The starting design is a 113-residue nanobody that sits against a largely helical surface of an RNA-binding protein from Candidatus Cloacimonadota (the target may be just one domain of that protein). Every structure and every change in binding described here comes from a computer model judging predicted interfaces, and nothing is measured.

Target: MKRVGKILEKVIKDLGIYKRFNEQKSLLYWNESVGDRISGKTKPLYAKNGKLIVEVENNVWMNELSFLKPEIIKKINQKIGSNAIDDILFFLKRG

Starting nanobody: QVQLVESGGGLVQPGRSLRLSCAASGYTISDDAMAWYRQAPGKQRELVASIRSDGRTYYADSVKGRFTISRDNGKNTVYLQMNSLKPEDTAVYYCNVVLGDYWGQGTQVTVSS

Backbone model:
């Protein structure tokens, strides 16, 4: 009984760690996923609760990237190997 | 070896039309967003139009209503129909796999009276 509870608790903790780990991979795979041109105008900041937060240089890039959001999510998740990211939130540099 | 080859550019008078083609080889475009960019002399390369794998399209404000991007995945080809051409549309036009670094060599479009 007590041993089964500890095994289950470790499984739940490991799943939470894998979730955070896979979310953090989105930051590592950003440049590769969007290419050099886009990566030079963007900065991935952090990932939490399936959301990848990305700073964008200007409104022109924000509009273009918002249109491409489904394609970017698909490509990032393919590189991660799981559906770790379900949305990308874009914010302008300096507010 | 991945190649994107643009064609269909040329010299035309204002108000006329051109149709650009971008044929891909060594790469299957059906699952990727594709785009047309243009670069006028002395200016930075700018997005003209893009098309997602699901067929949804996006246009720069300067070309909306005049240009139409389309794709034929069976021919592994992307098109840009350019109507009502203006002198400010003069540029080298490039085909691109948007989320990758694959670019064509470009095709010149010159709109002059």

Residues are numbered sequentially along each chain, without an antibody numbering scheme. In the binder's CDR2, R52 lies across target F67, P70 and E71 and hydrogen bonds to the F67 backbone, S53 hydrogen bonds to target E71, and Y58 covers target N63, E64 and F67. A33 in CDR1 also touches target E71. In CDR3, V98 meets target L68, while L99 nestles among target V34, E71, I72 and K75. Framework residues Y37 and W103 rest against target R37.

Each round swaps binder residues in the incumbent, the best design so far, and is compared with it.

## Round 1: Positions 53 and 99

What happens with S53M/L99R? The pair is predicted to be strongly deleterious, and the model can no longer place the binder reliably. Methionine lacks the hydroxyl that S53 offers target E71, and arginine brings a positive charge to where L99 touches target V34, I72 and K75. Either could be responsible.

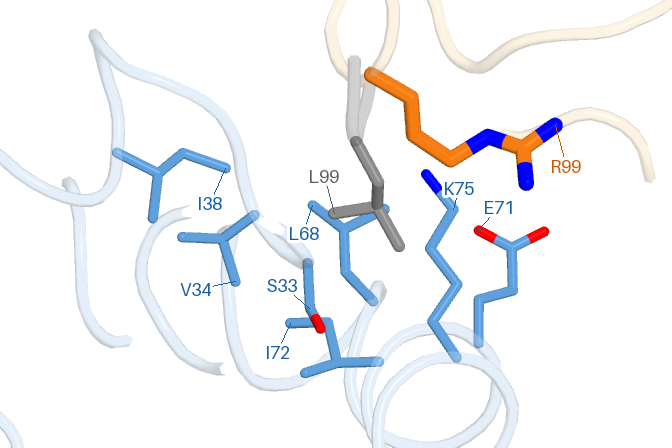
L99R beside target V34, I72 and K75, with the old side chain in gray, the new one in orange and target residues in blue. Here and below, any dashes link polar atoms that lie close in one sampled model; only those that persist from model to model count as bonds in the text.

## Round 2: Position 58

How does Y58K fare in CDR2? It is predicted to be beneficial and becomes the incumbent. The tyrosine lies against target N63, E64 and F67, whereas the lysine keeps only F67. Elsewhere, binder D31 gains a salt bridge to target K74, and the backbone of binder L99 hydrogen bonds to that of target G35. The gain may come from a small resettling of the binder, or from having a positive charge near the acidic E64.

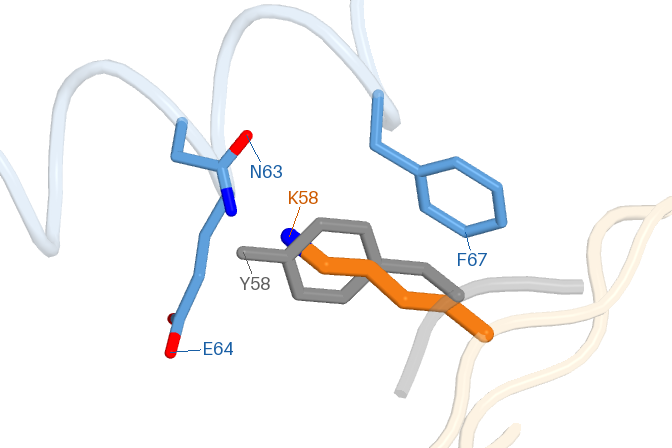
Y58K with target N63, E64 and F67.

## Round 3: Positions 27, 54, 96 and 101

What about Y27N/D54G/N96D/D101L? This set is predicted to be highly deleterious, with no dependable binding pose. Binder Y27, D54 and N96 only graze target K75, E71 and R37, respectively, and D101 sits near the like-charged target D36. These sparse contacts do not explain so large a loss.

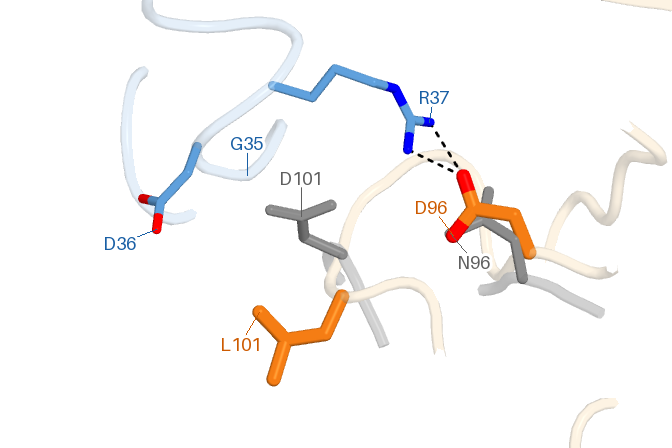
D101L and N96D near target G35, D36 and R37.

## Round 4: Positions 52, 54, 56 and 101

Where does R52S/D54L/R56Y/D101H lead? To a design with no trustworthy pose: the change is predicted to be strongly deleterious. The likeliest culprit is R52S, since serine is too short to reproduce the arginine's reach across target F67, P70 and E71. The other positions are peripheral, though their swaps cannot be cleared.

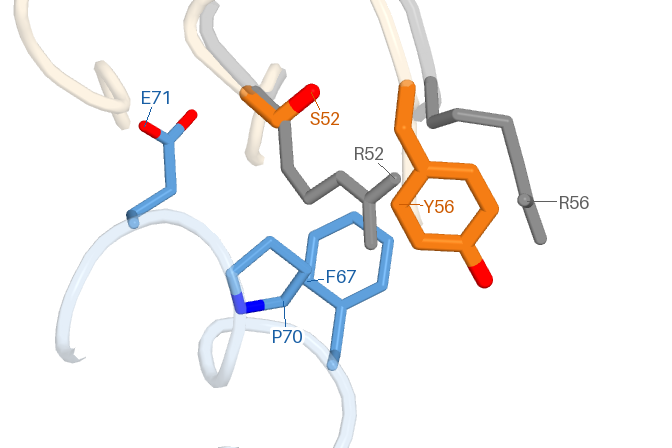
R56Y and R52S, laid onto the earlier design's pose, with target F67, P70 and E71.

## Round 5: Positions 31, 32, 50 and 99

What does D31S/D32K/S50R/L99D do? It is predicted to be severely deleterious, leaving the binder's placement uncertain. In the incumbent, D31 and D32 form salt bridges with target K74 and K75. The swaps remove both acids and put a lysine where it could repel K75. They also replace L99 with a charged residue poorly suited to target V34 and I72, and put a bulky arginine at position 50, near target F67. Any of these could contribute.

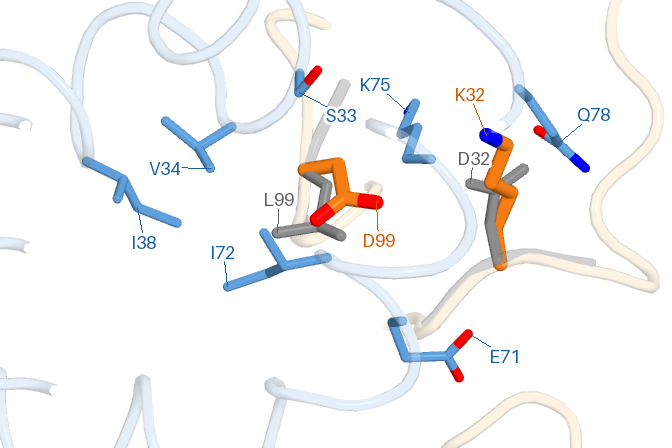
L99D and D32K, laid onto the earlier design's pose, with target V34, I72 and K75.

## Round 6: Positions 52, 56, 58 and 100

How does the binder respond to R52N/R56K/K58L/G100S? The combination is predicted to be strongly deleterious, and no clear pose emerges. Binder R56 and G100 hardly touch the target, but R52 and K58 both lean on target F67. Shortening those two side chains may uncover the aromatic ring, although the individual effects cannot be separated.

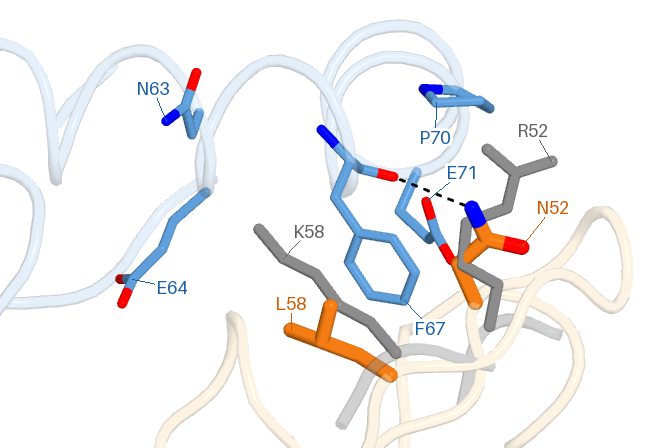
R52N and K58L with target E64, F67, P70 and E71.

## Round 7: Position 50

What difference does S50D make? It is predicted to be neutral, so the incumbent stays. The serine merely brushes target F67, while the aspartate rests against it but brings a negative charge close to target E64. The backbone bond between binder L99 and target G35 also disappears. The added packing and these costs may roughly cancel.

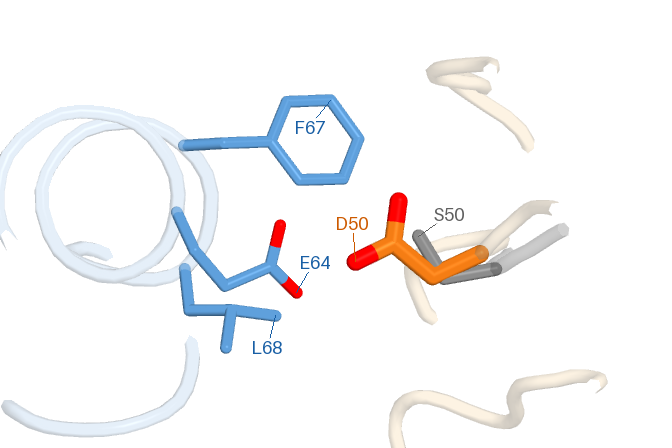
S50D with target E64, F67 and L68.

## Round 8: Position 53

What is the effect of S53K? The swap is predicted to be deleterious. Lysine keeps the backbone hydrogen bond to target E71 and lies against that residue, but it loses the serine's side-chain bond and approaches the like-charged target K74. Also gone are binder D31's salt bridge to K74, binder A33's contact with E71 and binder L99's bond to target G35. A nearby glutamate does not guarantee a lysine a salt bridge.

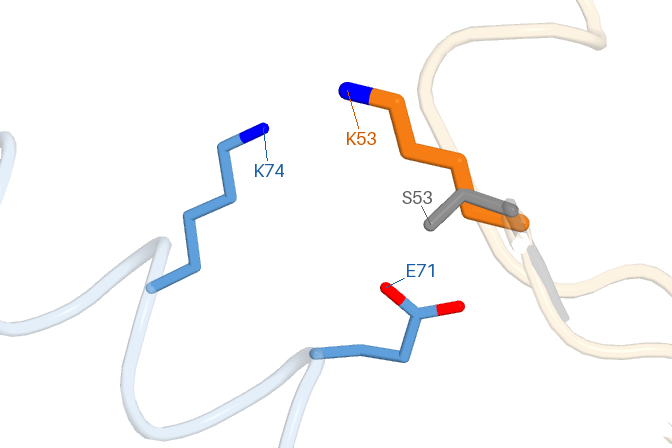
S53K with target E71 and K74.

## Round 9: Position 53 again

And S53L? Leucine is also predicted to be deleterious. It keeps the backbone bond and touches target E71, but cannot hydrogen bond through its side chain. Binder D31 and L99 again lose their bonds to target K74 and G35. Since an uncharged residue also does worse, repulsion cannot be the whole story at this position. Serine's small size and hydroxyl probably suit E71 better than extra bulk does.

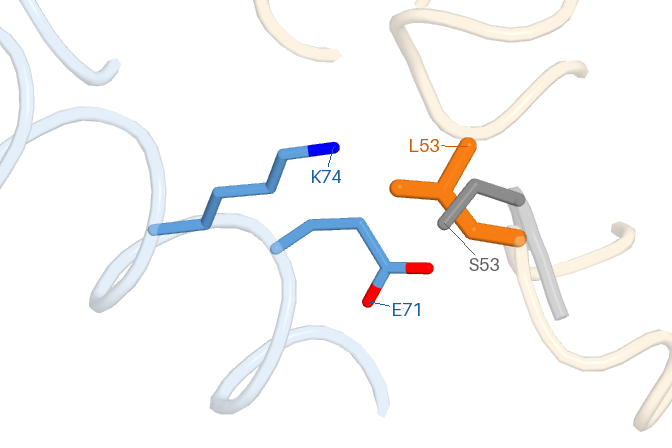
S53L with target E71 and K74.

## Round 10: Positions 50 and 56

What comes of S50D/R56K? The pair is predicted to be beneficial and takes over as incumbent. As before, D50 meets target F67 close to E64, and binder L99 loses its bond to target G35. Binder K56 only skims F67, just as the arginine does.

Because S50D alone is neutral, R56K appears to make the difference, at least alongside D50, though its own contacts do not show why. In this design binder K58 forms a salt bridge with target E64, which may ease the crowding of acids there.

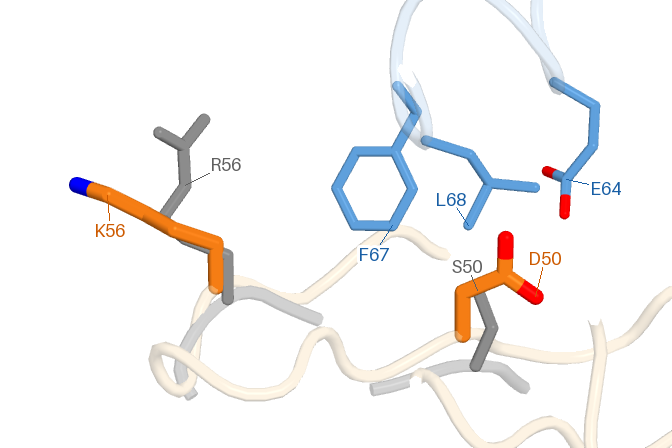
S50D and R56K with target E64, F67 and L68.

## Round 11: Position 31

How does D31T compare? It is predicted to be neutral and is not kept. In the current incumbent, D31 has no salt bridge and only brushes target E71 and K74, and threonine does the same. Binder N96 gains a hydrogen bond to target R37, without a net improvement. The acid at position 31 seems dispensable here.

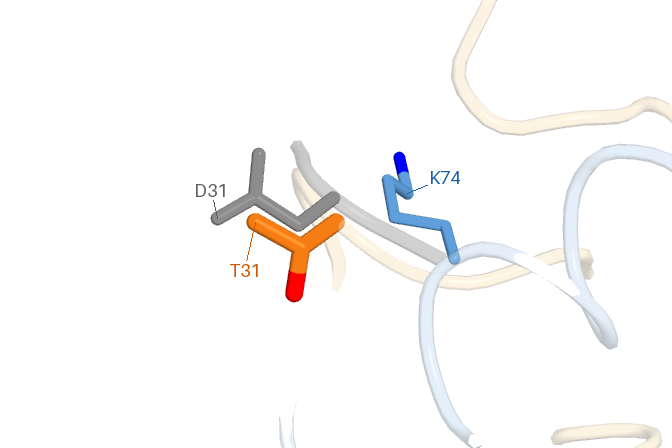
D31T with target K74.

## Round 12: Positions 27, 57, 58 and 101

What follows from Y27E/T57M/K58F/D101E? Together they are predicted to be deleterious. Binder F58 covers target N63, E64 and F67 like the original tyrosine, but gives up the salt bridge to E64. Binder E101 trades the aspartate's hydrogen bond to the target R37 backbone for contact with the like-charged target D36. Binder E27 makes no lasting contact, and M57, like the threonine, barely reaches target F67.

Binder D32 also loses its salt bridge to target K75. Some packing is gained around target E64 and F67, but apparently too little to pay for the lost polar bonds.

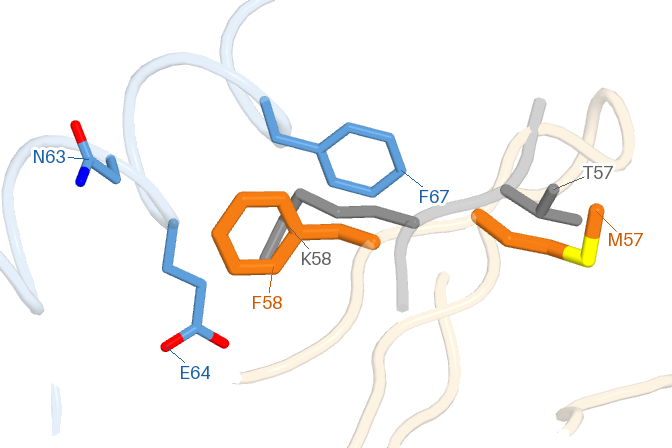
K58F and T57M with target N63, E64 and F67.

## Round 13: Positions 33, 53, 58 and 101

How does A33I/S53R/K58R/D101N turn out? It is predicted to be strongly deleterious, and the model finds no convincing pose. Binder A33 and S53 both sit against target E71, so enlarging both may crowd it, consistent with the earlier swaps at 53. K58R keeps the charge facing target E64, and D101N removes a charge near target R37, but neither can be judged separately.

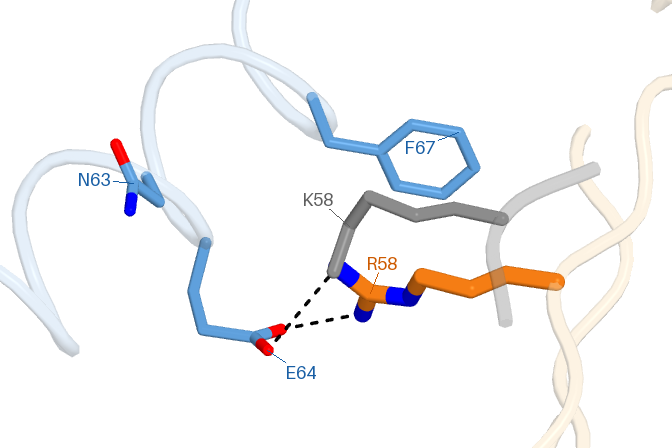
K58R with target N63, E64 and F67.

## Round 14: Positions 27, 58, 98 and 99

What does the model make of Y27R/K58A/V98P/L99F? The set is predicted to be highly deleterious, with the binding pose unresolved. Alanine cannot supply K58's salt bridge to target E64, and arginine at 27 could repel target K75. In CDR3, proline constrains the backbone next to target L68, and phenylalanine may be too big for the space between target V34 and I72.

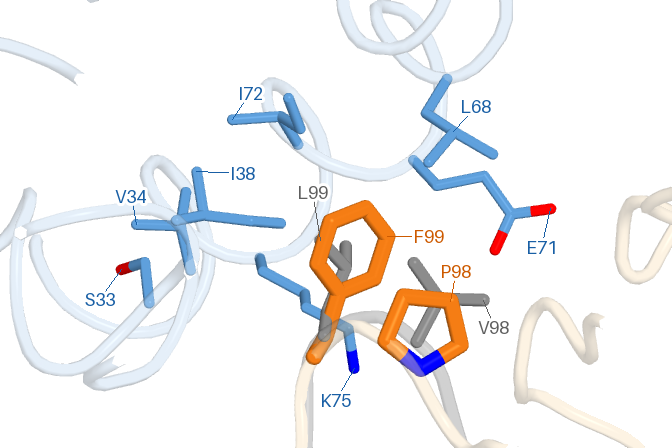
L99F and V98P with target V34, L68, I72 and K75.

## Round 15: Positions 27, 54, 99 and 101

What happens with Y27N/D54N/L99Y/D101Y? These swaps are predicted to be strongly deleterious, again without a reliable pose. Binder positions 27 and 54 have little or no target contact, which points toward CDR3. There, large rings replace both the leucine beside target V34 and I72 and the aspartate bonded to the target R37 backbone. Poor fit is plausible but unproven.

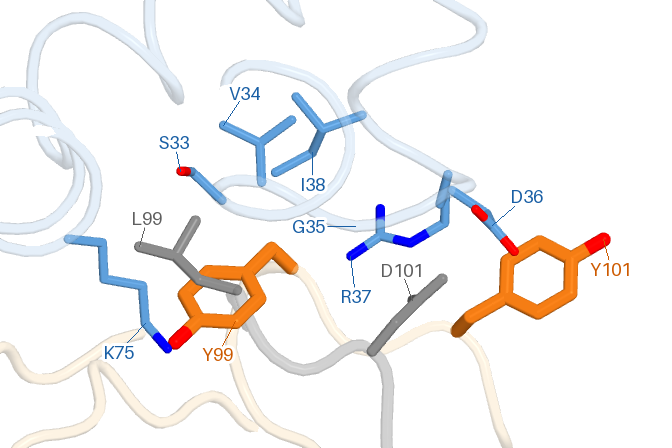
L99Y and D101Y, laid onto the earlier design's pose, with target V34, D36, R37 and K75.

## Round 16: Positions 31, 33, 98 and 100

How does D31S/A33P/V98I/G100K fare? The combination is predicted to be beneficial and becomes the incumbent. Binder S31 makes a backbone hydrogen bond to target K75, where the aspartate only brushes E71 and K74. Binder P33 keeps the alanine's contact with target E71 and also reaches L68, which the slightly larger I98 continues to touch. Binder L99 regains its backbone bond to target G35.

There are possible costs: binder K100, replacing a glycine with no steady contact, lies near target K79, and binder D54 now lies near target E71. Snugger nonpolar packing around L68 and the added hydrogen bonds may outweigh these like-charge pairings, but no single swap can take the credit.

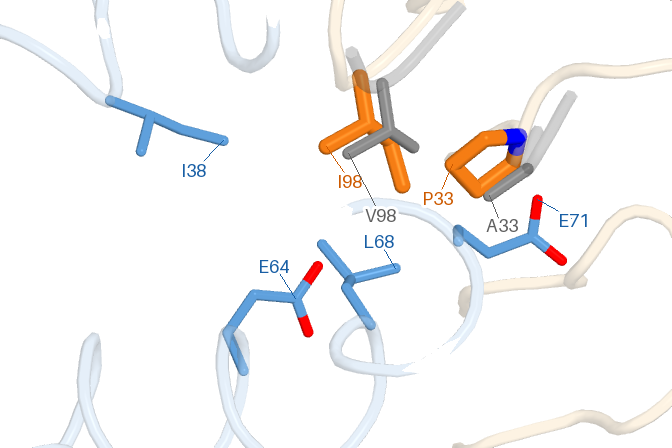
V98I and A33P with target I38, E64, L68 and E71.

## What this target wants

The best design carries D31S/A33P/S50D/R56K/Y58K/V98I/G100K. It is predicted to bind far better than the start, with a confidently modelled interface.

Final nanobody: QVQLVESGGGLVQPGRSLRLSCAASGYTISSDPMAWYRQAPGKQRELVADIRSDGKTKYADSVKGRFTISRDNGKNTVYLQMNSLKPEDTAVYYCNVILKDYWGQGTQVTVSS

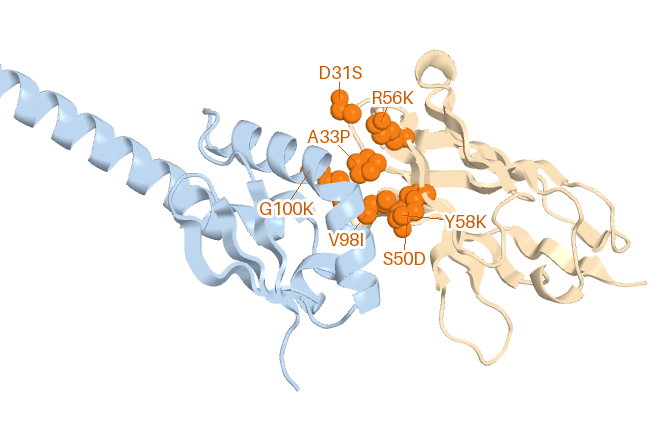
The final complex, with the target in pale blue, the binder in pale orange and side chains that differ from the start as orange spheres.

The predictions favor compact aliphatic side chains on the target's nonpolar patch: binder L99 against V34 and I72, and P33 and I98 against L68. Around target F67 they favor long, positive side chains, with binder R52 bonding to its backbone and K58 also pairing with target E64. Binder D50 and K56 help as a pair. Target E71 is best met by a small hydrogen-bonding serine at 53, and target K75 by the acid of binder D32. Framework Y37 and W103, with D101, hold target R37.

The clearest thing to avoid is bulk at binder position 53. Charged or aromatic residues at 99 and shorter ones at 52 also look risky, although they appear only alongside other swaps. Like charges at the rim can be tolerated, and the predictions favor modest additions of packing that leave the central hydrogen bonds and salt bridges in place.